# Fitting an antibody to a helix-turn-helix regulator

How can one binding surface cover greasy side chains while accommodating the charges beside them? That is the problem posed by this site on a helix-turn-helix transcriptional regulator from Bacillota, where leucines and a proline lie near arginines and lysines. Nonpolar groups benefit from being buried, whereas charged groups need water or a polar partner.

The target sequence is: MTNKNNYGIIVLTKKEGLKTRMENRIKELRKPLGLSQHRLGKRSGVTRITINRIETENTVPTLKVANDIANTLGVCIYQVFDLDGTGRYKCLNCNCDNN

The starting antibody Fv is: VH: QVQLVQSGAEVKKPGASVKVSCKASGYIDDDYTIHWVRQAPGQGLEWMGWILPNVDLTKYAQNFQDRVTMTRDTSISTAYMELSRLRSDDTAVYYCARLKHSDDDPSEPYWGQGTTVTVSS VL: DIVMSQSPSSLSASVGDRVTITCKSSQSLSSGGFGDDGVAWYQQKPGKSPKLLIYWASKRYSGVPDRFSGSGSGTDFTLTISSLQPEDFATYYCQQFPFSVTFGQGTKLEIK

In silico complex, binder last:
Amino acid sequence: MTNKNNYGIIVLTKKEGLKTRMENRIKELRKPLGLSQHRLGKRSGVTRITINRIETENTVPTLKVANDIANTLGVCIYQVFDLDGTGRYKCLNCNCDNN
Amino acid sequence: QVQLVQSGAEVKKPGASVKVSCKASGYIDDDYTIHWVRQAPGQGLEWMGWILPNVDLTKYAQNFQDRVTMTRDTSISTAYMELSRLRSDDTAVYYCARLKHSDDDPSEPYWGQGTTVTVSS
Amino acid sequence: DIVMSQSPSSLSASVGDRVTITCKSSQSLSSGGFGDDGVAWYQQKPGKSPKLLIYWASKRYSGVPDRFSGSGSGTDFTLTISSLQPEDFATYYCQQFPFSVTFGQGTKLEIK
């Protein structure tokens, strides 16, 4: 696909496509805390398969599931999921550092 | 074989601060937690908090929330614990420890050798 | 924070005795089902760092002798030493994990 009018659009589309695949730090949080995907799932009310699909970015979780995972890990949802696409894992509009 | 090597003993006056270092040597794993635990003479273990060095996220015990700061320097594989406004009852051995209790990826718990902090006037 | 209340604070026993040490949490540690209680047990000898014995309430850590066993769920947890050996006299701690960590006050096990 080599449309020059689309080069800028392709860059924006790749950026928007990356936003539809929501990055996360589930593995980086659960593993040091000693939580398998199975135990995280049990504590979050979802299956291990669902945790794996979310962790590997094959499924975007619902708001309920994302919140349940964050609460299970004991951290703010912005610390778990790249909700704004910036890779900062920080809420700029709220005080999530209360954890 | 991971080793946690802590900084040496410290003698402090009340009101001062102390900063203890904990250097991980050997194999370095990106998914580890460093806990800080202290033990006053003749007393039990008291958890102070943890740091996830890879993501620079901390959690402090409620009793220490306003006096403790945990930091890291990943370039030298070192974690730090700083306790401010020291009191005589802060006299203790301070440990760093790698504590991970997982079925899927069991790992050996490792404790630093301990750092004696004495607070006396 | 979750409080872990450990009892007894000290205990005297003879070699060969069966001993039990209990730990109560201030809130249920069970979430989501079986085998999901974040409780560990440690042994500590004077001048040494603690050693892990039991994790997830009942799982024996690698290399820990069979005489050590953990049980319990919810708020009530027990460490059992089925036949006390001379090397077992030490102080024992329960611990709640993984999100925050809280230790019990300890149980000093003395020979006699």

All structures and binding effects here are computed predictions, not experimental measurements. Numbering runs sequentially along each chain. Antibody residues are marked VH or VL, and unmarked residues belong to the target. Each mutant is compared with the baseline, the best design so far, and its mutations carry forward only if it improves on that design.

## The VH loops over the center of the site

Q: VH D105, in CDR-H3, has no lasting contact with the target. If we change D to S at position 105, do we lose affinity?

A: No, predicted affinity is kept. Serine makes no lasting contact either, so this charge seems dispensable.

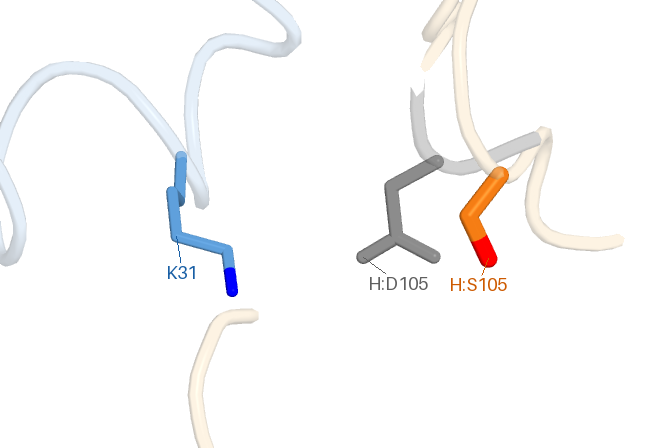
VH D to S at position 105 is shown with target K31, with the old side chain gray, the new one orange and the target blue. The close-ups each come from a single predicted structure, whose polar contacts are dashed; the text goes by what most predictions agree on, which may be fewer bonds.

Q: VH Y32, in CDR-H1, grazes P32. We need a binder at least as good as the baseline. Does Y to L at position 32 clear that bar?

A: No, it is predicted to fall short. Leucine loses the touch on P32, although VL F99 gains L33. The ring may help support the loop in this setting, but so faint a contact explains little.

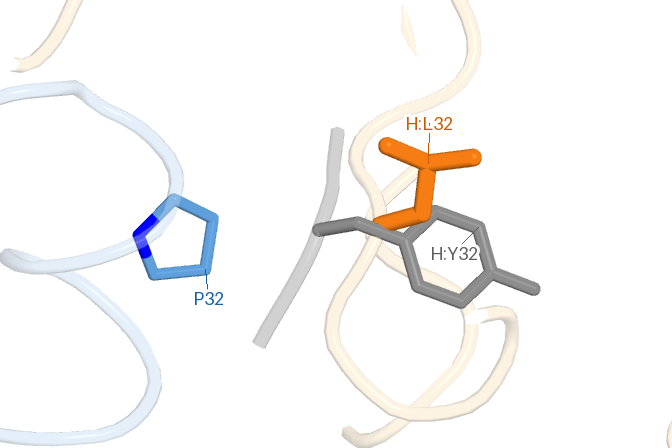
VH Y to L at position 32 is shown with target P32.

Q: VH D31 rests against K31 and P32 and forms a salt bridge with K31, while VH S102 lies against G34. With D to S at position 31 and S to M at position 102, would the binder hold on more firmly?

A: No, the modelled hold is about the same. VH S31 only brushes its neighbors, VH M102 stays against G34, and VL W56 gains R43. The salt bridge appears expendable in this combination.

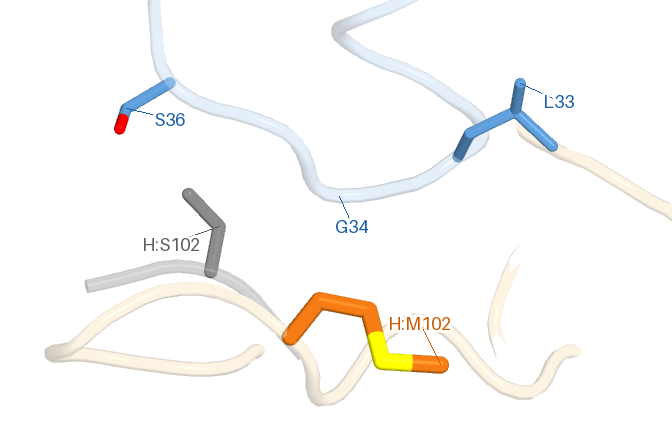
VH S to M at position 102 is shown with target L33, G34 and S36.

Q: VH L57, in CDR-H2, contacts V75 and Q79, and VH K100, in CDR-H3, skims K31 and P32. Do L to M at position 57 and K to Q at position 100 cost affinity?

A: No, computed affinity holds. Methionine adds L29, glutamine skims P32, L33 and G34, and VL F99 gains L33. Broader contact need not mean a better design.

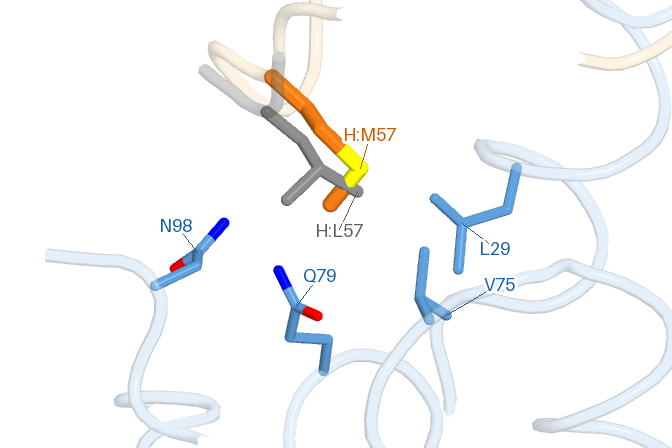
VH L to M at position 57 is shown with target L29, V75, Q79 and N98.

Q: VH S102, in CDR-H3, sits against G34. Does S to T at position 102 measure up to the baseline?

A: Yes, it is predicted to match it. Threonine keeps G34, though VL contacts with L35 and K42 and a salt bridge to R43 are lost. Serine, threonine and methionine all reach this glycine, suggesting a permissive position.

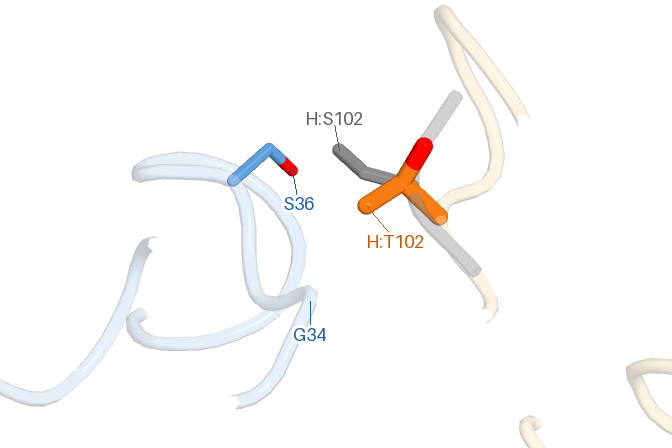
VH S to T at position 102 is shown with target G34 and S36.

## The basic helix and its surroundings

Q: VL W56, in CDR-L2, leans on L35 and R39. If we change W to D at position 56, does affinity fall?

A: No, it is expected to stay level. Aspartate forms a salt bridge with R39, while VL D36 loses its bridge to R43 and VL F34 its backbone hydrogen bond to K42. The new charge pair may offset these losses and the missing ring.

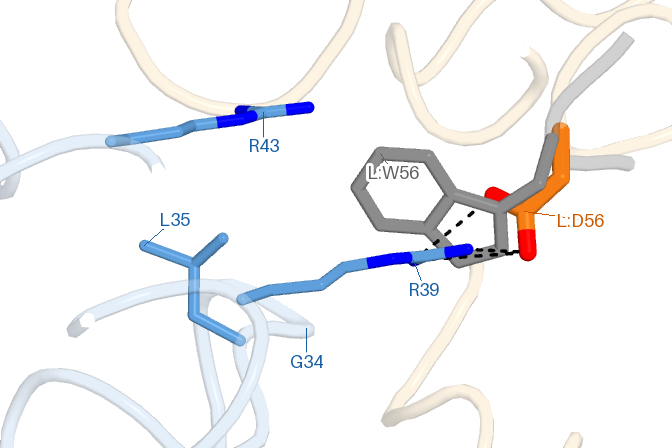
VL W to D at position 56 is shown with target G34, L35, R39 and R43.

Q: VH V55, in CDR-H2, contacts R25, and VL S31, in CDR-L1, grazes R43. Does a mutant with VH V to W at position 55 and VL S to E at position 31 clear the bar?

A: No, the prediction puts it below the baseline. Tryptophan reaches R25 and E28, but glutamate finds no steady partner, and VL backbone hydrogen bonds to K42 and R43 disappear. Either mutation could be disturbing the fit.

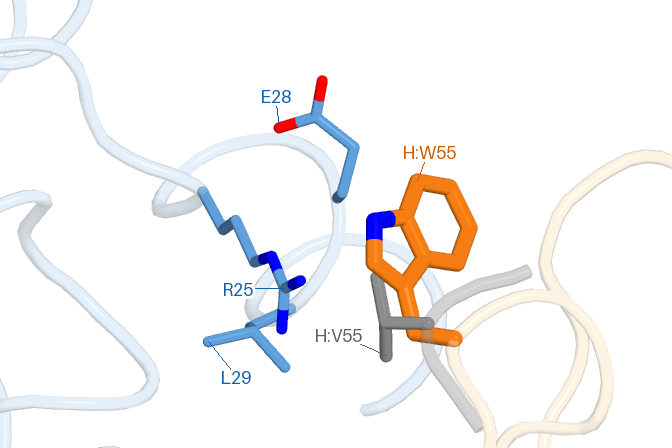
VH V to W at position 55 is shown with target R25, E28 and L29.

Q: VH Y32 brushes P32, and VH D103 forms a salt bridge with R39. Would Y to E at position 32 and D to E at position 103 give a firmer hold?

A: No, the predicted hold is weaker. Both contacts survive, but VL F34 lets go of K42 and VL W56 of L35. Those losses are tolerated in the threonine mutant, so the contacts leave this result unexplained.

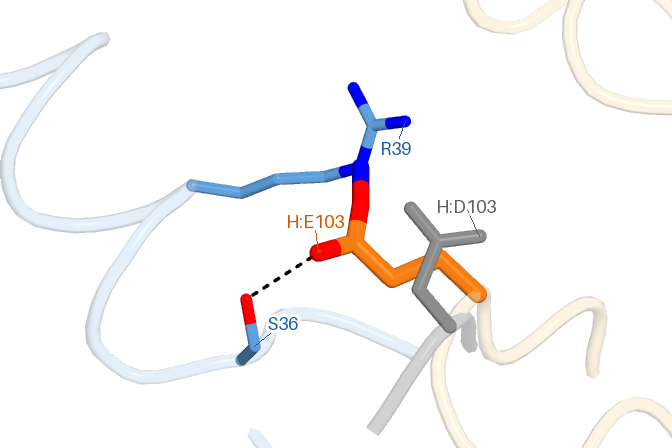
VH D to E at position 103 is shown with target S36 and R39.

Q: VH L99 lightly touches P32, as VL G38 does R43. If we change VH L to Y at position 99 and VL G to Q at position 38, do we lose affinity?

A: No, modelled affinity is preserved. Tyrosine still only grazes P32, glutamine settles against R43, and VH H101 gains G34. These gains may balance the loss of the VH D103 salt bridge and of VL backbone hydrogen bonds to K42 and R43.

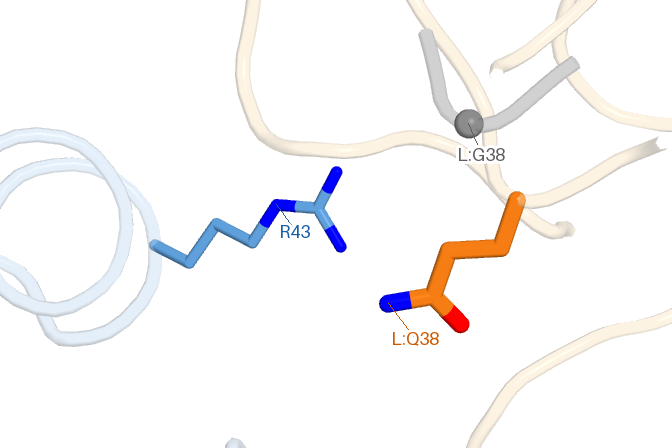
VL G to Q at position 38 is shown with target R43.

Q: VH D104, in CDR-H3, rests on S36. Is the mutant with D to L at position 104 at least as good as the baseline?

A: Yes, the two are predicted to be about equal. Leucine has no stable partner, which suggests that the S36 contact contributes little.

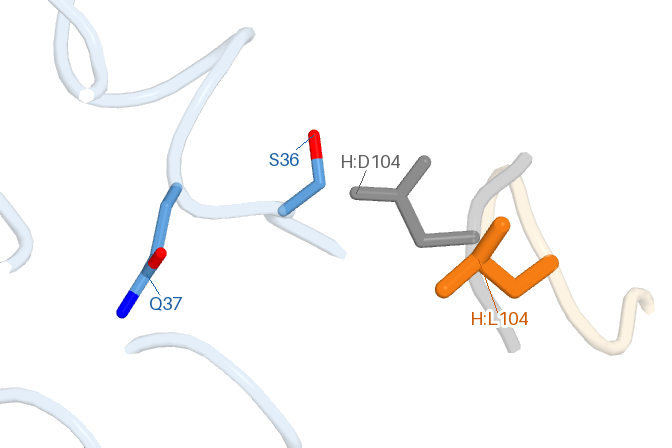
VH D to L at position 104 is shown with target S36 and Q37.

Q: VH D103 pairs with R39, and VL G38 skims R43. With VH D to R at position 103 and VL G to S at position 38, would the grip be tighter?

A: No, it is computed to be looser. Arginine puts a positive charge near R39, serine makes no steady contact, and VL D36 loses its salt bridge and backbone hydrogen bond to R43. Repulsion is a plausible cause, though neither mutation is tested alone.

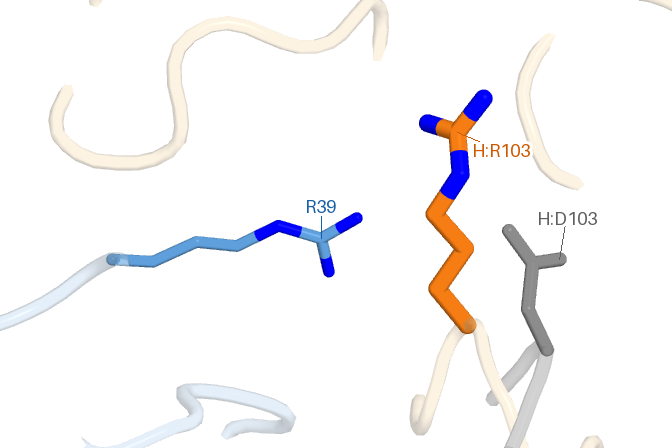
VH D to R at position 103 is shown with target R39, with the old binder laid onto the new pose.

## Around the target's proline, and across to CDR-L1

Q: VH L52, in CDR-H2, lies against L29 and P32. If we change L to I at position 52, do we lose affinity?

A: No, we gain predicted affinity, and this mutant becomes the baseline. Isoleucine retains only P32, so added contact is not the explanation. It branches closer to the backbone than leucine does, which may steady the loop or fit the proline ring better.

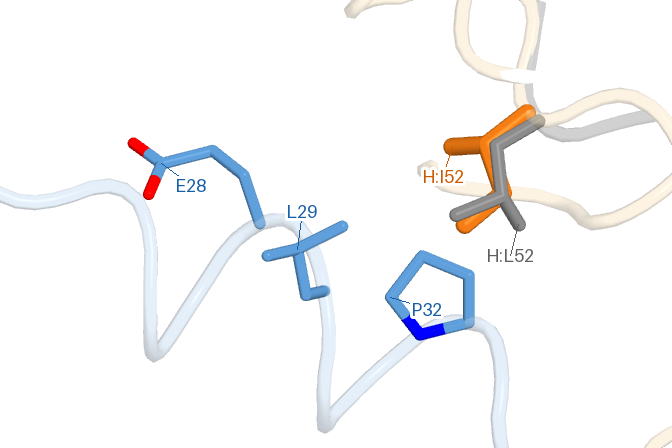
VH L to I at position 52 is shown with target E28, L29 and P32.

Q: VH Y32 still grazes P32. With VH I52 in place, does Y to L at position 32 clear the bar?

A: Yes, it is predicted to match the baseline. Leucine now keeps the light touch on P32, and VH D31 gains contact with K31. The cost of this mutation seems to depend on its surroundings.

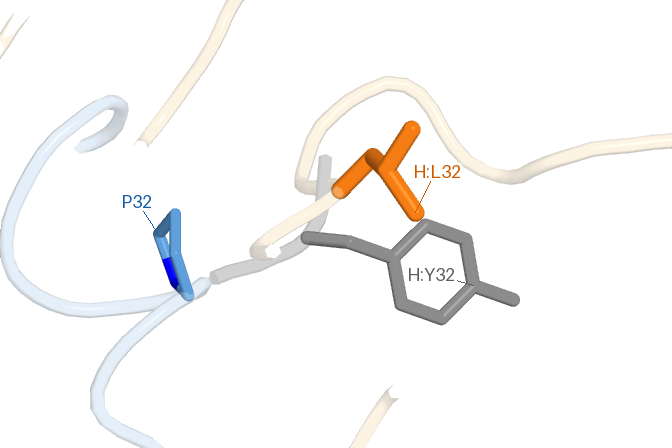
VH Y to L at position 32 is shown beside target P32.

Q: VH I52 sits on P32, and VL S31 now rests against R43. Would VH I to K at position 52 and VL S to E at position 31 make the binder hold more firmly?

A: No, predicted binding is far weaker. The complex cannot be placed reliably, so no contacts can be read. Burying lysine against a nonpolar patch could be costly, but the glutamate also appears in an earlier weaker mutant and may share the blame.

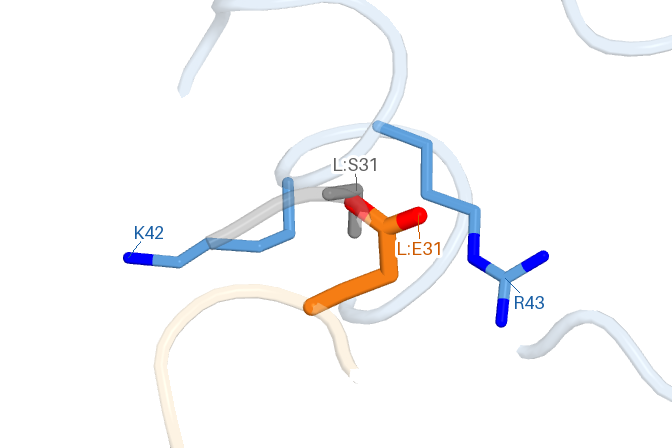
VL S to E at position 31 is shown with target K42 and R43.

Q: VL L29, in CDR-L1, just reaches R43. Does L to E at position 29 cost affinity?

A: No, computed affinity is about unchanged. Glutamate stays unpaired, while VH D31 regains its salt bridge to K31 and other contacts lapse, including the VL G35 backbone hydrogen bond to R39. An added acid does not necessarily find a basic partner.

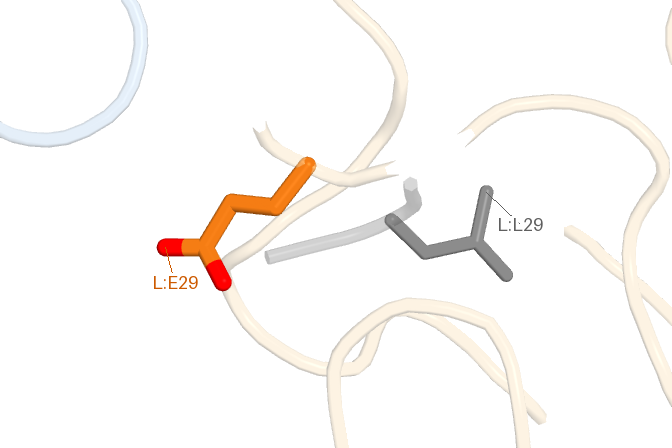
VL L to E at position 29 is shown with the old binder laid onto the new pose and no target residue close enough to draw.

## CDR-L3 and the flanks of the site

Q: VL F99, in CDR-L3, spreads over L33, L35, T72 and L73. Does F to P at position 99 measure up to the baseline?

A: Yes, it is predicted to surpass it and becomes the new baseline. Proline contacts L73 and G74, and VL P98 gains a backbone hydrogen bond to R43, although VH D31 leaves P32 and VH D103 loses its salt bridge. Consecutive prolines may fix the loop in a favorable shape.

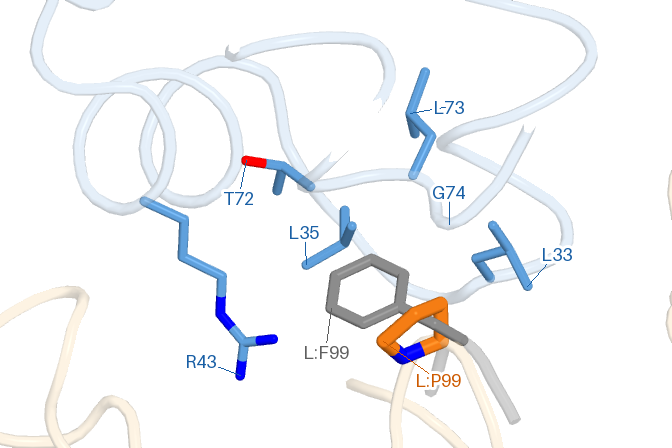
VL F to P at position 99 is shown with target L33, L35, R43, T72, L73 and G74.

Q: VH V55 contacts R25, and VL D36 forms salt bridges with R39 and R43. With VH V to S at position 55 and VL D to S at position 36, would the hold be firmer?

A: No, the modelled hold is much weaker. VH S55 shifts to E28, and VL S36 stays against R43 with a hydrogen bond in place of the bridges. Leaving the arginines without this countercharge probably hurts, though losing the valine may matter too.

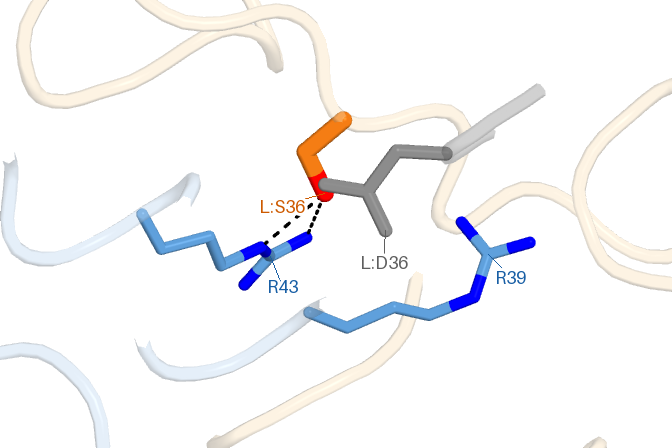
VL D to S at position 36 is shown with target R39 and R43.

Q: VH L57 contacts V75 and Q79, and VH H101, in CDR-H3, lies over L33 and G34. If we change L to V at position 57 and H to F at position 101, do we lose affinity?

A: No, predicted affinity rises, and both mutations join the baseline. Valine moves onto L29, while phenylalanine only brushes G34. VH I52 also reaches L29, VH V55 gains a backbone hydrogen bond to R25, and VH D103 pairs with R39 again. CDR-H2 may be seated more closely, but neither mutation can take the credit alone.

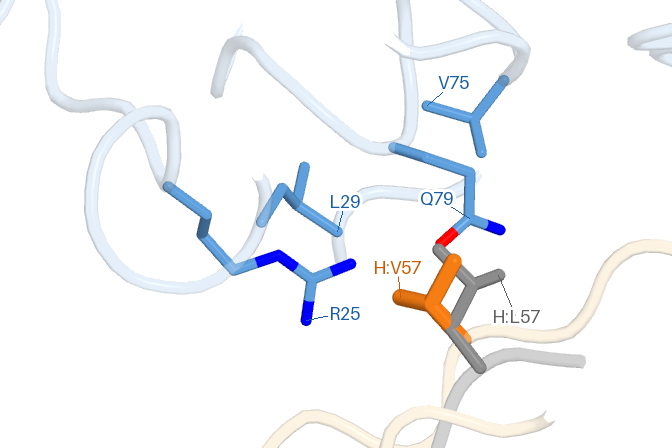
VH L to V at position 57 is shown with target R25, L29, V75 and Q79.

## The whole interface

The best design combines VH L to I at position 52, L to V at position 57 and H to F at position 101 with VL F to P at position 99. It is predicted to bind far better than the start, and its interface is modelled with confidence.

Its sequence is: VH: QVQLVQSGAEVKKPGASVKVSCKASGYIDDDYTIHWVRQAPGQGLEWMGWIIPNVDVTKYAQNFQDRVTMTRDTSISTAYMELSRLRSDDTAVYYCARLKFSDDDPSEPYWGQGTTVTVSS VL: DIVMSQSPSSLSASVGDRVTITCKSSQSLSSGGFGDDGVAWYQQKPGKSPKLLIYWASKRYSGVPDRFSGSGSGTDFTLTISSLQPEDFATYYCQQFPPSVTFGQGTKLEIK

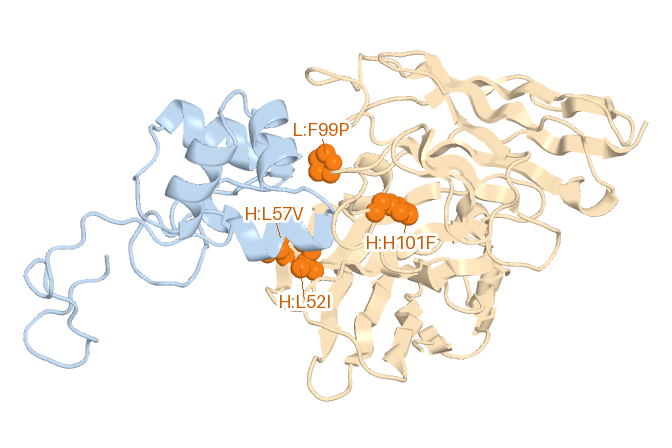
The final complex is shown with the target pale blue, the binder pale orange and the side chains that differ from the start as orange spheres.

Over the nonpolar patch at L29 and P32, the predictions favor compact, branched side chains: isoleucine at VH 52 and valine at VH 57, the latter tested only alongside VH F101. Beside L73 and G74, they favor proline over phenylalanine at VL 99. VH W50 and VL F97 cover L33, VL P98 covers L35, and VH T33 hydrogen-bonds to the backbone of P32, though no mutant tests these positions.

Facing R39 and R43, the predictions favor keeping aspartate at VL 36, supported by another at VH 103 whose salt bridge is less constant. VH 102, 104 and 105 tolerate the changes tried.

The warnings come mostly from paired mutations and are therefore tentative. The predictions favor avoiding positive charge at VH 52 or 103, glutamate at VL 31 and loss of the acid at VL 36, while keeping valine at VH 55 and, as the safer choice, tyrosine at VH 32.